User: How does this starting design sit on its target, restriction endonuclease subunit S from Helicobacter pylori?

Starting minibinder: SPKMRKIKRMVAKATIQYGYLKRAADLIVKYKNISSSAIRAVITAQSSFLSRLAKLSKKIKRAKAPQEDADIVAYLARETRKLKSEVKAVLAAQ

Target, possibly one domain of the protein: EHARHWISRYSQLEVPIPPLEIQQEIVKILDAFTELNTELNTELNTELNTELNTELNTELNARKKQYEYYQNMLLDFNDINQSRKDAKEKLAQ

Here is the predicted structure of the unmutated complex.
Amino acid sequence: EHARHWISRYSQLEVPIPPLEIQQEIVKILDAFTELNTELNTELNTELNTELNTELNTELNARKKQYEYYQNMLLDFNDINQSRKDAKEKLAQ
Amino acid sequence: SPKMRKIKRMVAKATIQYGYLKRAADLIVKYKNISSSAIRAVITAQSSFLSRLAKLSKKIKRAKAPQEDADIVAYLARETRKLKSEVKAVLAAQ
Repeated sequence: EHARHWISRYSQLEVPIPPLEIQQEIVKILDAFTELNTELNTELNTELNTELNTELNTELNARKKQYEYYQNMLLDFNDINQSRKDAKEKLAQ
Repeated sequence: SPKMRKIKRMVAKATIQYGYLKRAADLIVKYKNISSSAIRAVITAQSSFLSRLAKLSKKIKRAKAPQEDADIVAYLARETRKLKSEVKAVLAAQ
């Protein structure tokens, strides 16, 4: 029973056991792949952060344009009132 | 454009990664007596890579990058899925 189990285990090896170099090569390949994973993840994360910052900057610029529009309206209103005041002063002469 | 150059670089790096995974998968298929733990590590790497290719494909689409880049990424994903199927068959036969 034990001898049959032992022999059956070994007799299943019709192909030579791969050299240690082949299994070490697979490990080396996975290490190189893993190293590139980190680099690609960093680049993908950087792209996402850049897209988010671009969206935020676009919104801030839109708010700034709104503020500048209302400021210009207020300045135009003050210019009209100043022109009225200046004309009134000239007539008082 | 800086955005297109960055996408091109990511596609190039993904192509290099595919080369590594193909070499590892080919060794597993060729020798068949590779340890189960090494085979499972390759399958894990293939799955992780496929997830990253899906993310890269979405970035390419949103950036409206050239169709060539999208085609390359789709090819890498398709070939990686084929390799993963072959490697899983080797593991199942153990």

Advisor: The binder's first two helices lie along a helical stretch of the target. Binder Gln17, Tyr20, Leu21, Ala45 and Phe49 surround target Phe33. At one end, the connecting loop meets target Pro18, Gln23 and Ile26; toward the other, basic side chains pair with target Glu39 and Glu43. All structures and binding effects here are predictions, not experimental findings.

User: Does p.Ala38Ile in the binder enhance binding?

Advisor: Yes, it enhances predicted binding. Alanine in helix 2 makes no lasting contact, whereas isoleucine reaches target Gln23, Ile26 and Val27, probably covering nonpolar surface. This becomes the parent, the design each change is made on and compared with until a better one replaces it.

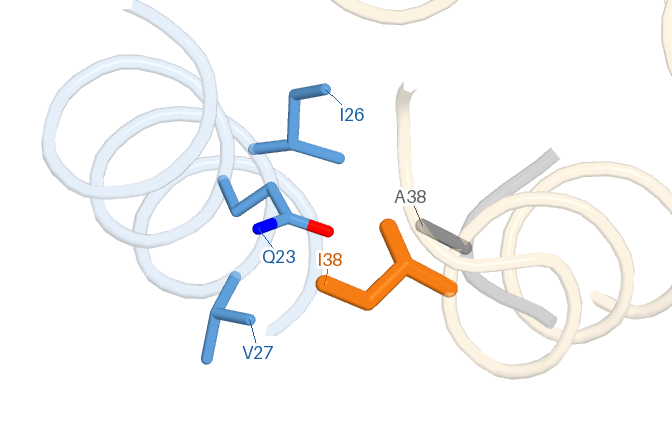
The p.Ala38Ile change, old side chain gray and new orange, with target Gln23, Ile26 and Val27 in blue. These views use one predicted model apiece and draw its polar contacts as dashes; the text follows the consensus of the predictions, so the two can differ.

User: Is p.Tyr31Lys predicted to bind more strongly?

Advisor: No, it is predicted to bind more weakly. This helix 1 tyrosine rests on target Ile22, and with lysine no reliable pose emerges. A charge may suit that nonpolar spot poorly.

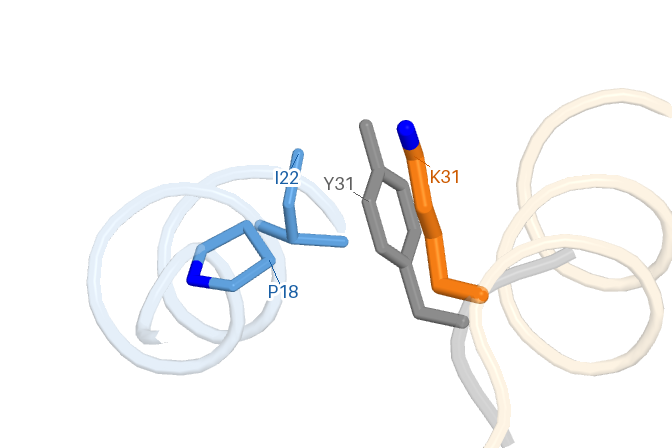
The p.Tyr31Lys variant on the parent's pose, with target Pro18 and Ile22.

User: Would you expect p.Lys58Arg to loosen the hold?

Advisor: No, the modelled hold is about the same. Neither side chain at this helix 2 position steadily touches the target, and lysine stays.

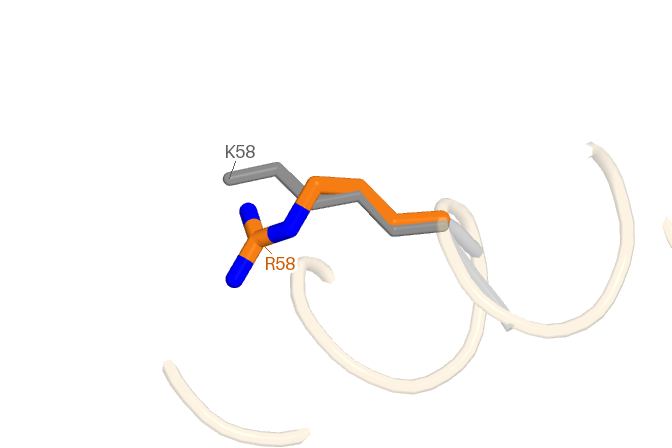
The p.Lys58Arg change, parent overlaid on the new pose, with no target residue close enough to draw.

User: Hypothetically, would p.Arg23Leu make binding worse or better?

Advisor: Worse, by prediction. Arginine in helix 1 lies against target Ile29, while leucine meets target Tyr70 in a shifted pose. Binder Lys13, Leu27 and Arg52 lose their respective contacts with target Glu43, Glu25 and Asn41, which may explain the cost.

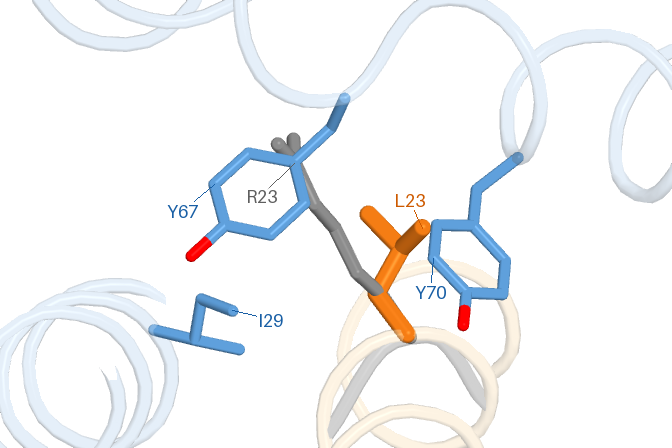
The p.Arg23Leu change, parent overlaid on the new pose, with target Ile29, Tyr67 and Tyr70.

User: Say what p.Gln17Phe, p.Asn33Tyr and p.Lys55Leu together do to the interaction.

Advisor: They loosen the predicted interaction. In helix 1, Phe17 adds packing against target Asn37 and Leu40 but loses glutamine's hydrogen bond to the target Phe33 backbone. Loop residue 33 only grazes target prolines either way, and helix 2 residue 55 loses a faint contact with target Leu44. No single change can be blamed.

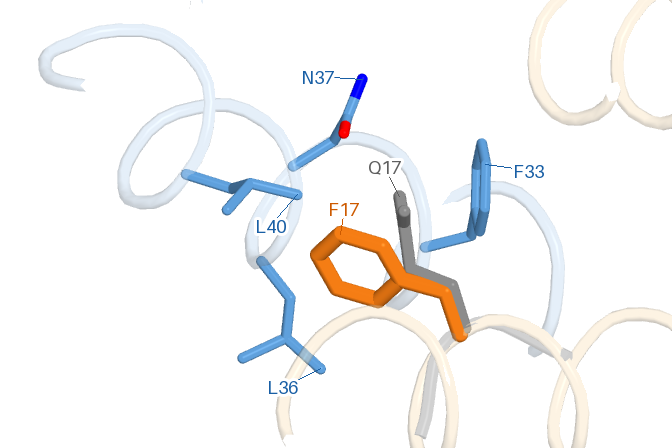
The p.Gln17Phe change, parent overlaid on the new pose, with target Phe33, Leu36, Asn37 and Leu40.

User: Does p.Ala45Glu enhance binding?

Advisor: No, it reduces predicted binding. This helix 2 alanine sits against target Phe33, and the variant cannot be placed confidently. Burying a charge beside that ring is probably costly.

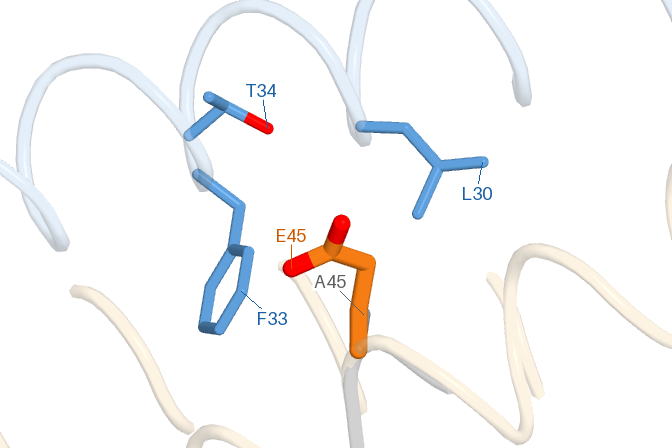
The p.Ala45Glu variant on the parent's pose, with target Leu30, Phe33 and Thr34.

User: Is p.Tyr31Val predicted to bind more strongly?

Advisor: No, computed binding is weaker. Valine still touches target Ile22, but binder Leu27 loses contact with target Glu25. Since lysine also does worse here, tyrosine's broad ring may matter.

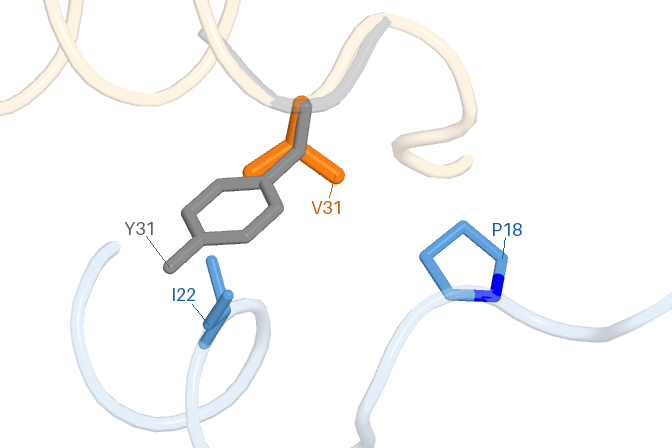
The p.Tyr31Val change, parent overlaid on the new pose, with target Pro18 and Ile22.

User: Would you expect p.Ile34Asn to loosen the hold?

Advisor: Yes, it is expected to loosen. The loop isoleucine nestles against target Gln23 and Ile26, while asparagine leaves the pose uncertain. A polar amide probably replaces that packing poorly.

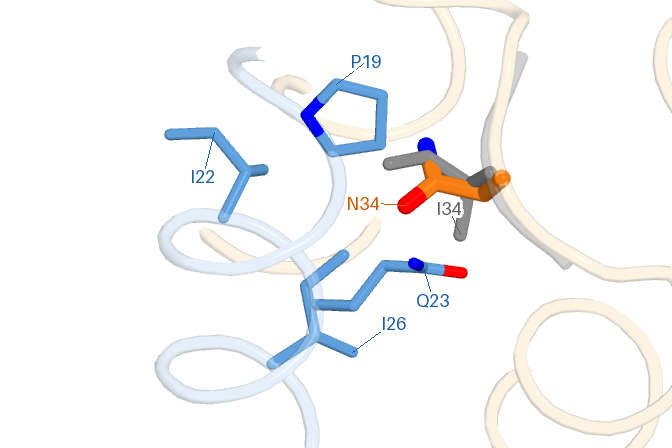
The p.Ile34Asn variant on the parent's pose, with target Pro19, Ile22, Gln23 and Ile26.

User: Hypothetically, would p.Gln17Leu make binding worse or better?

Advisor: Far better in the predictions, making this the parent. Leucine gives up the backbone hydrogen bond, keeps contact with target Phe33 and Leu36, and adds Asn37 and Leu40. Binder Lys13 also gains target Leu36, and binder Leu56 gains target Leu44. Phenylalanine reaches the same residues as leucine, so shape may matter alongside hydrophobicity, though its companion changes cloud that comparison.

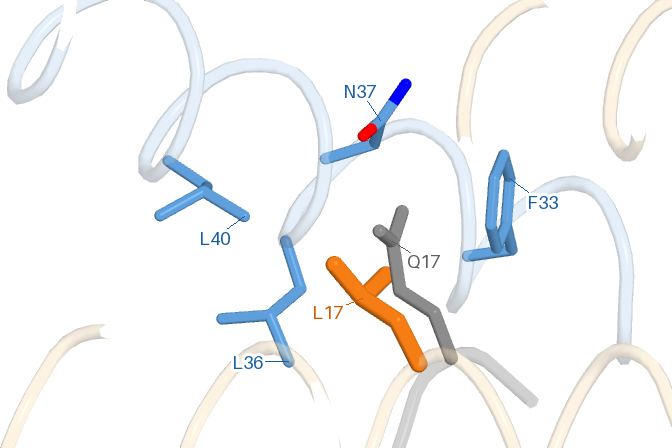
The p.Gln17Leu change with target Phe33, Leu36, Asn37 and Leu40.

User: Say what p.Tyr20His does to the interaction.

Advisor: Nothing notable; the modelled interaction holds. The smaller ring in helix 1 loses target Ile29 but retains Ala32 and Phe33, which apparently suffices. Tyrosine stays.

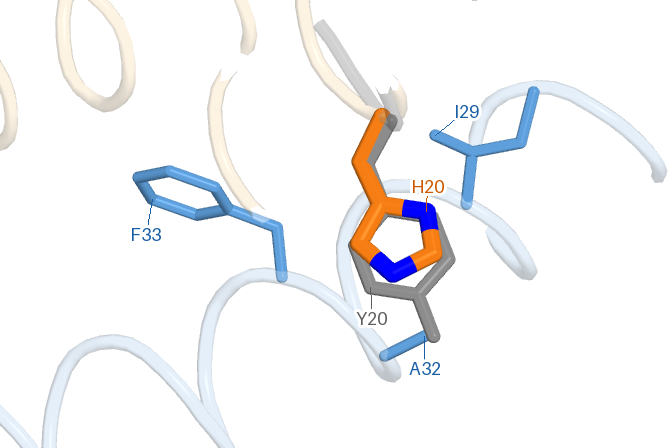
The p.Tyr20His change with target Ile29, Ala32 and Phe33.

User: Does p.Asn33Val enhance binding?

Advisor: No, predicted binding is essentially unaltered. The loop asparagine leans on target Pro19, while valine only brushes Pro18 and Pro19. Binder Ile34 loses target Ile22 without evident cost.

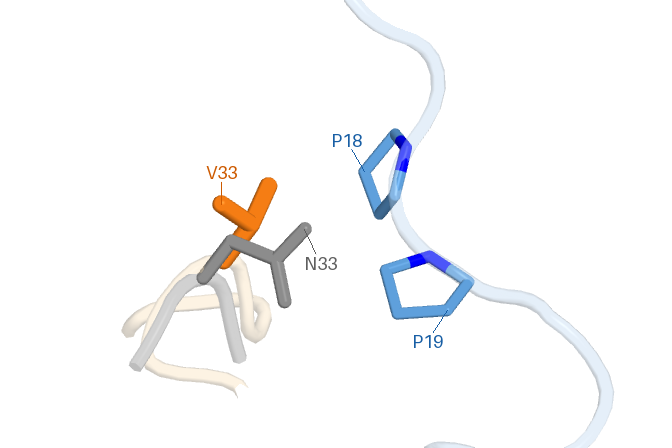
The p.Asn33Val change with target Pro18 and Pro19.

User: Is p.Ile34Met predicted to bind more strongly?

Advisor: No, the prediction is comparable. Methionine loses target Ile22 but keeps Gln23 and Ile26. Set beside asparagine, this suggests nonpolar character matters more here than exact shape.

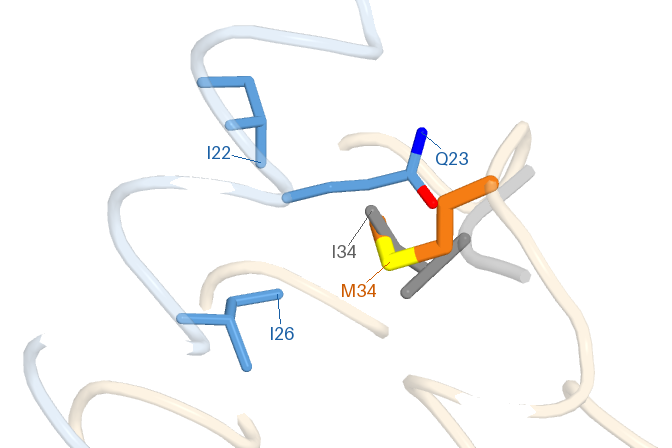
The p.Ile34Met change with target Ile22, Gln23 and Ile26.

User: Would you expect p.Arg62Tyr to loosen the hold?

Advisor: No, the expected hold is much the same. Neither residue at this helix 2 position engages the target consistently in these designs.

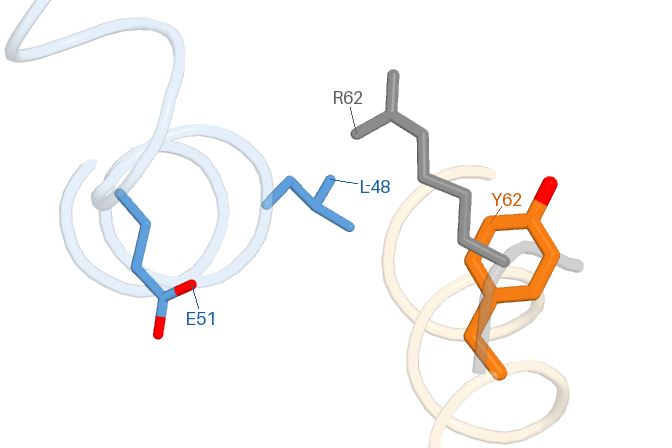
The p.Arg62Tyr change with target Leu48 and Glu51.

User: Hypothetically, would combining p.Ala45Leu, p.Phe49Tyr and p.Lys59Met make binding worse or better?

Advisor: Neither, as modelled, so the parent stays. All three lie in helix 2. Binder Leu45 and Tyr49 still touch target Phe33, and the leucine adds target Leu30. Binder residue 59 trades its salt bridge with target Glu47 for added packing against Leu44 and Leu48. Binder Lys3 and Lys6 pick up that glutamate, while binder Ser48 loses its hydrogen bond to target Asn37. Gains and losses may cancel.

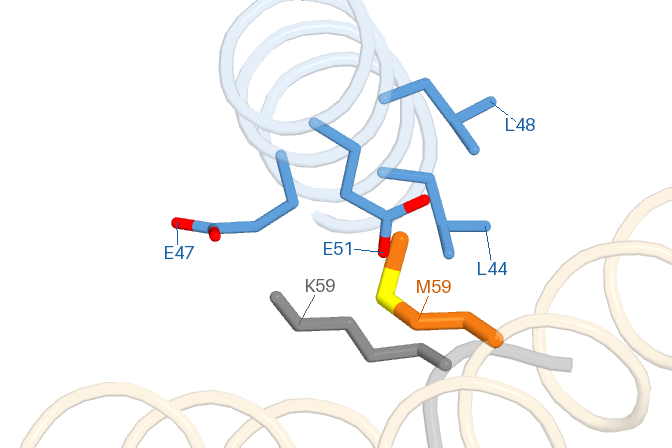
The p.Lys59Met change with target Leu44, Glu47, Leu48 and Glu51.

User: Say what p.Arg9His does to the interaction.

Advisor: Nothing notable is predicted. Both side chains at this helix 1 position merely skim target Glu43, so there seems little to lose.

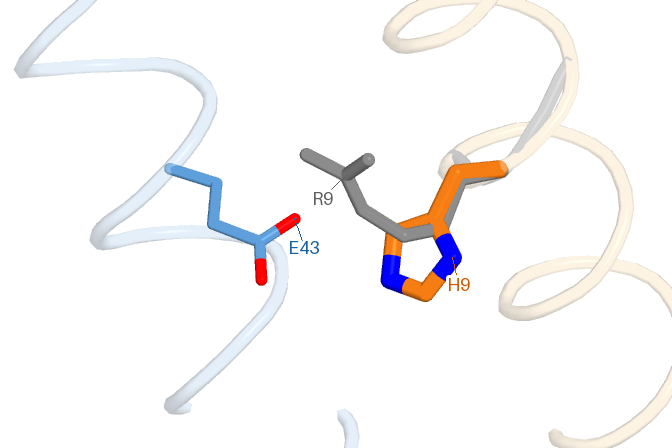
The p.Arg9His change with target Glu43.

User: Do p.Arg52Asn, p.Lys59Val and p.Leu76Lys together enhance binding?

Advisor: Yes, they enhance predicted binding, and all three enter the parent. In helix 2, Arg52 hydrogen-bonds to target Asn41. The shorter Asn52 instead bonds to target Asn37, including its backbone, and lies against Asn41 and Leu44. Binder Val59 gives up the salt bridge but touches target Glu47 and Leu48. Residue 76, in helix 3, has no steady contact either way.

Binder Lys3 and Lys6 again engage target Glu47, while binder Met10 loses target Glu43. The new hydrogen bonds may help, but no design isolates their effect.

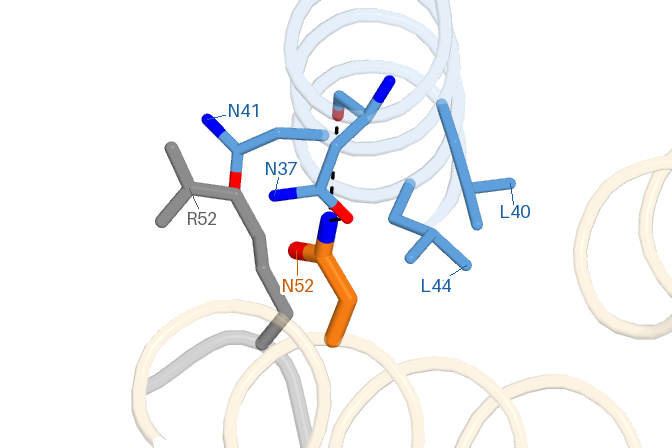
The p.Arg52Asn change with target Asn37, Leu40, Asn41 and Leu44.

User: Is p.Asn33Asp predicted to bind more strongly?

Advisor: No, computed binding is comparable, so asparagine stays. It grazes target Pro16, Pro18 and Pro19, whereas aspartate settles against Pro18. This loop position seems peripheral enough to tolerate a charge.

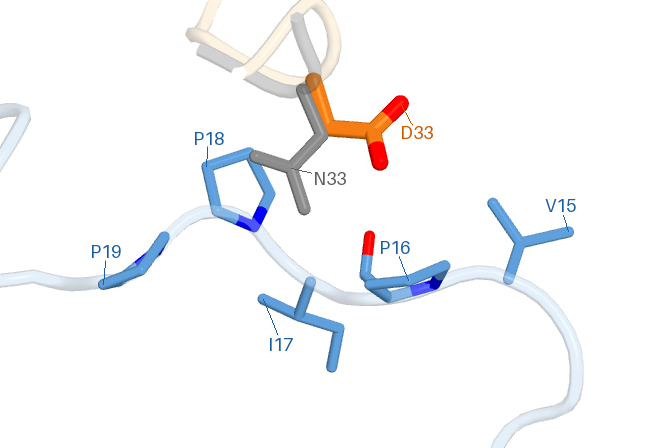
The p.Asn33Asp change with target Val15 through Pro19.

User: Which design is best overall?

Advisor: The one carrying p.Gln17Leu, p.Ala38Ile, p.Arg52Asn, p.Lys59Val and p.Leu76Lys. It is predicted to bind far better than the start, with a confidently modelled interface.

Its sequence: SPKMRKIKRMVAKATILYGYLKRAADLIVKYKNISSSIIRAVITAQSSFLSNLAKLSKVIKRAKAPQEDADIVAYKARETRKLKSEVKAVLAAQ

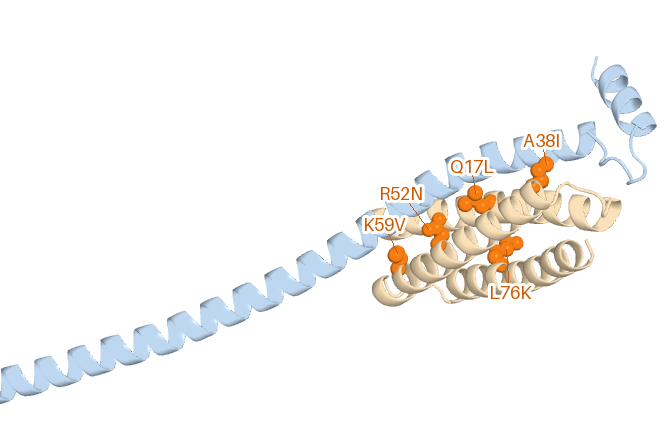
The whole final complex, target pale blue and binder pale orange, with side chains that differ from the start as orange spheres.

User: What does this target want from a binder?

Advisor: The predictions favor nonpolar coverage of its helical face, most clearly leucine at binder position 17 against target Phe33, Leu36 and Leu40, and isoleucine at 38 against target Ile26 and Val27. They also favor keeping the binder's Tyr31, Arg23 and a nonpolar residue at 34, while either ring tried at 20 serves. Binder Asn52 and Val59 are supported only as a set with Lys76, in a design where binder lysines 3, 6 and 13 pair with target glutamates.

They disfavor lysine or valine at binder position 31, asparagine at 34, glutamate at 45 and leucine at 23. The single changes tried at 9, 33, 58 and 62 make little predicted difference.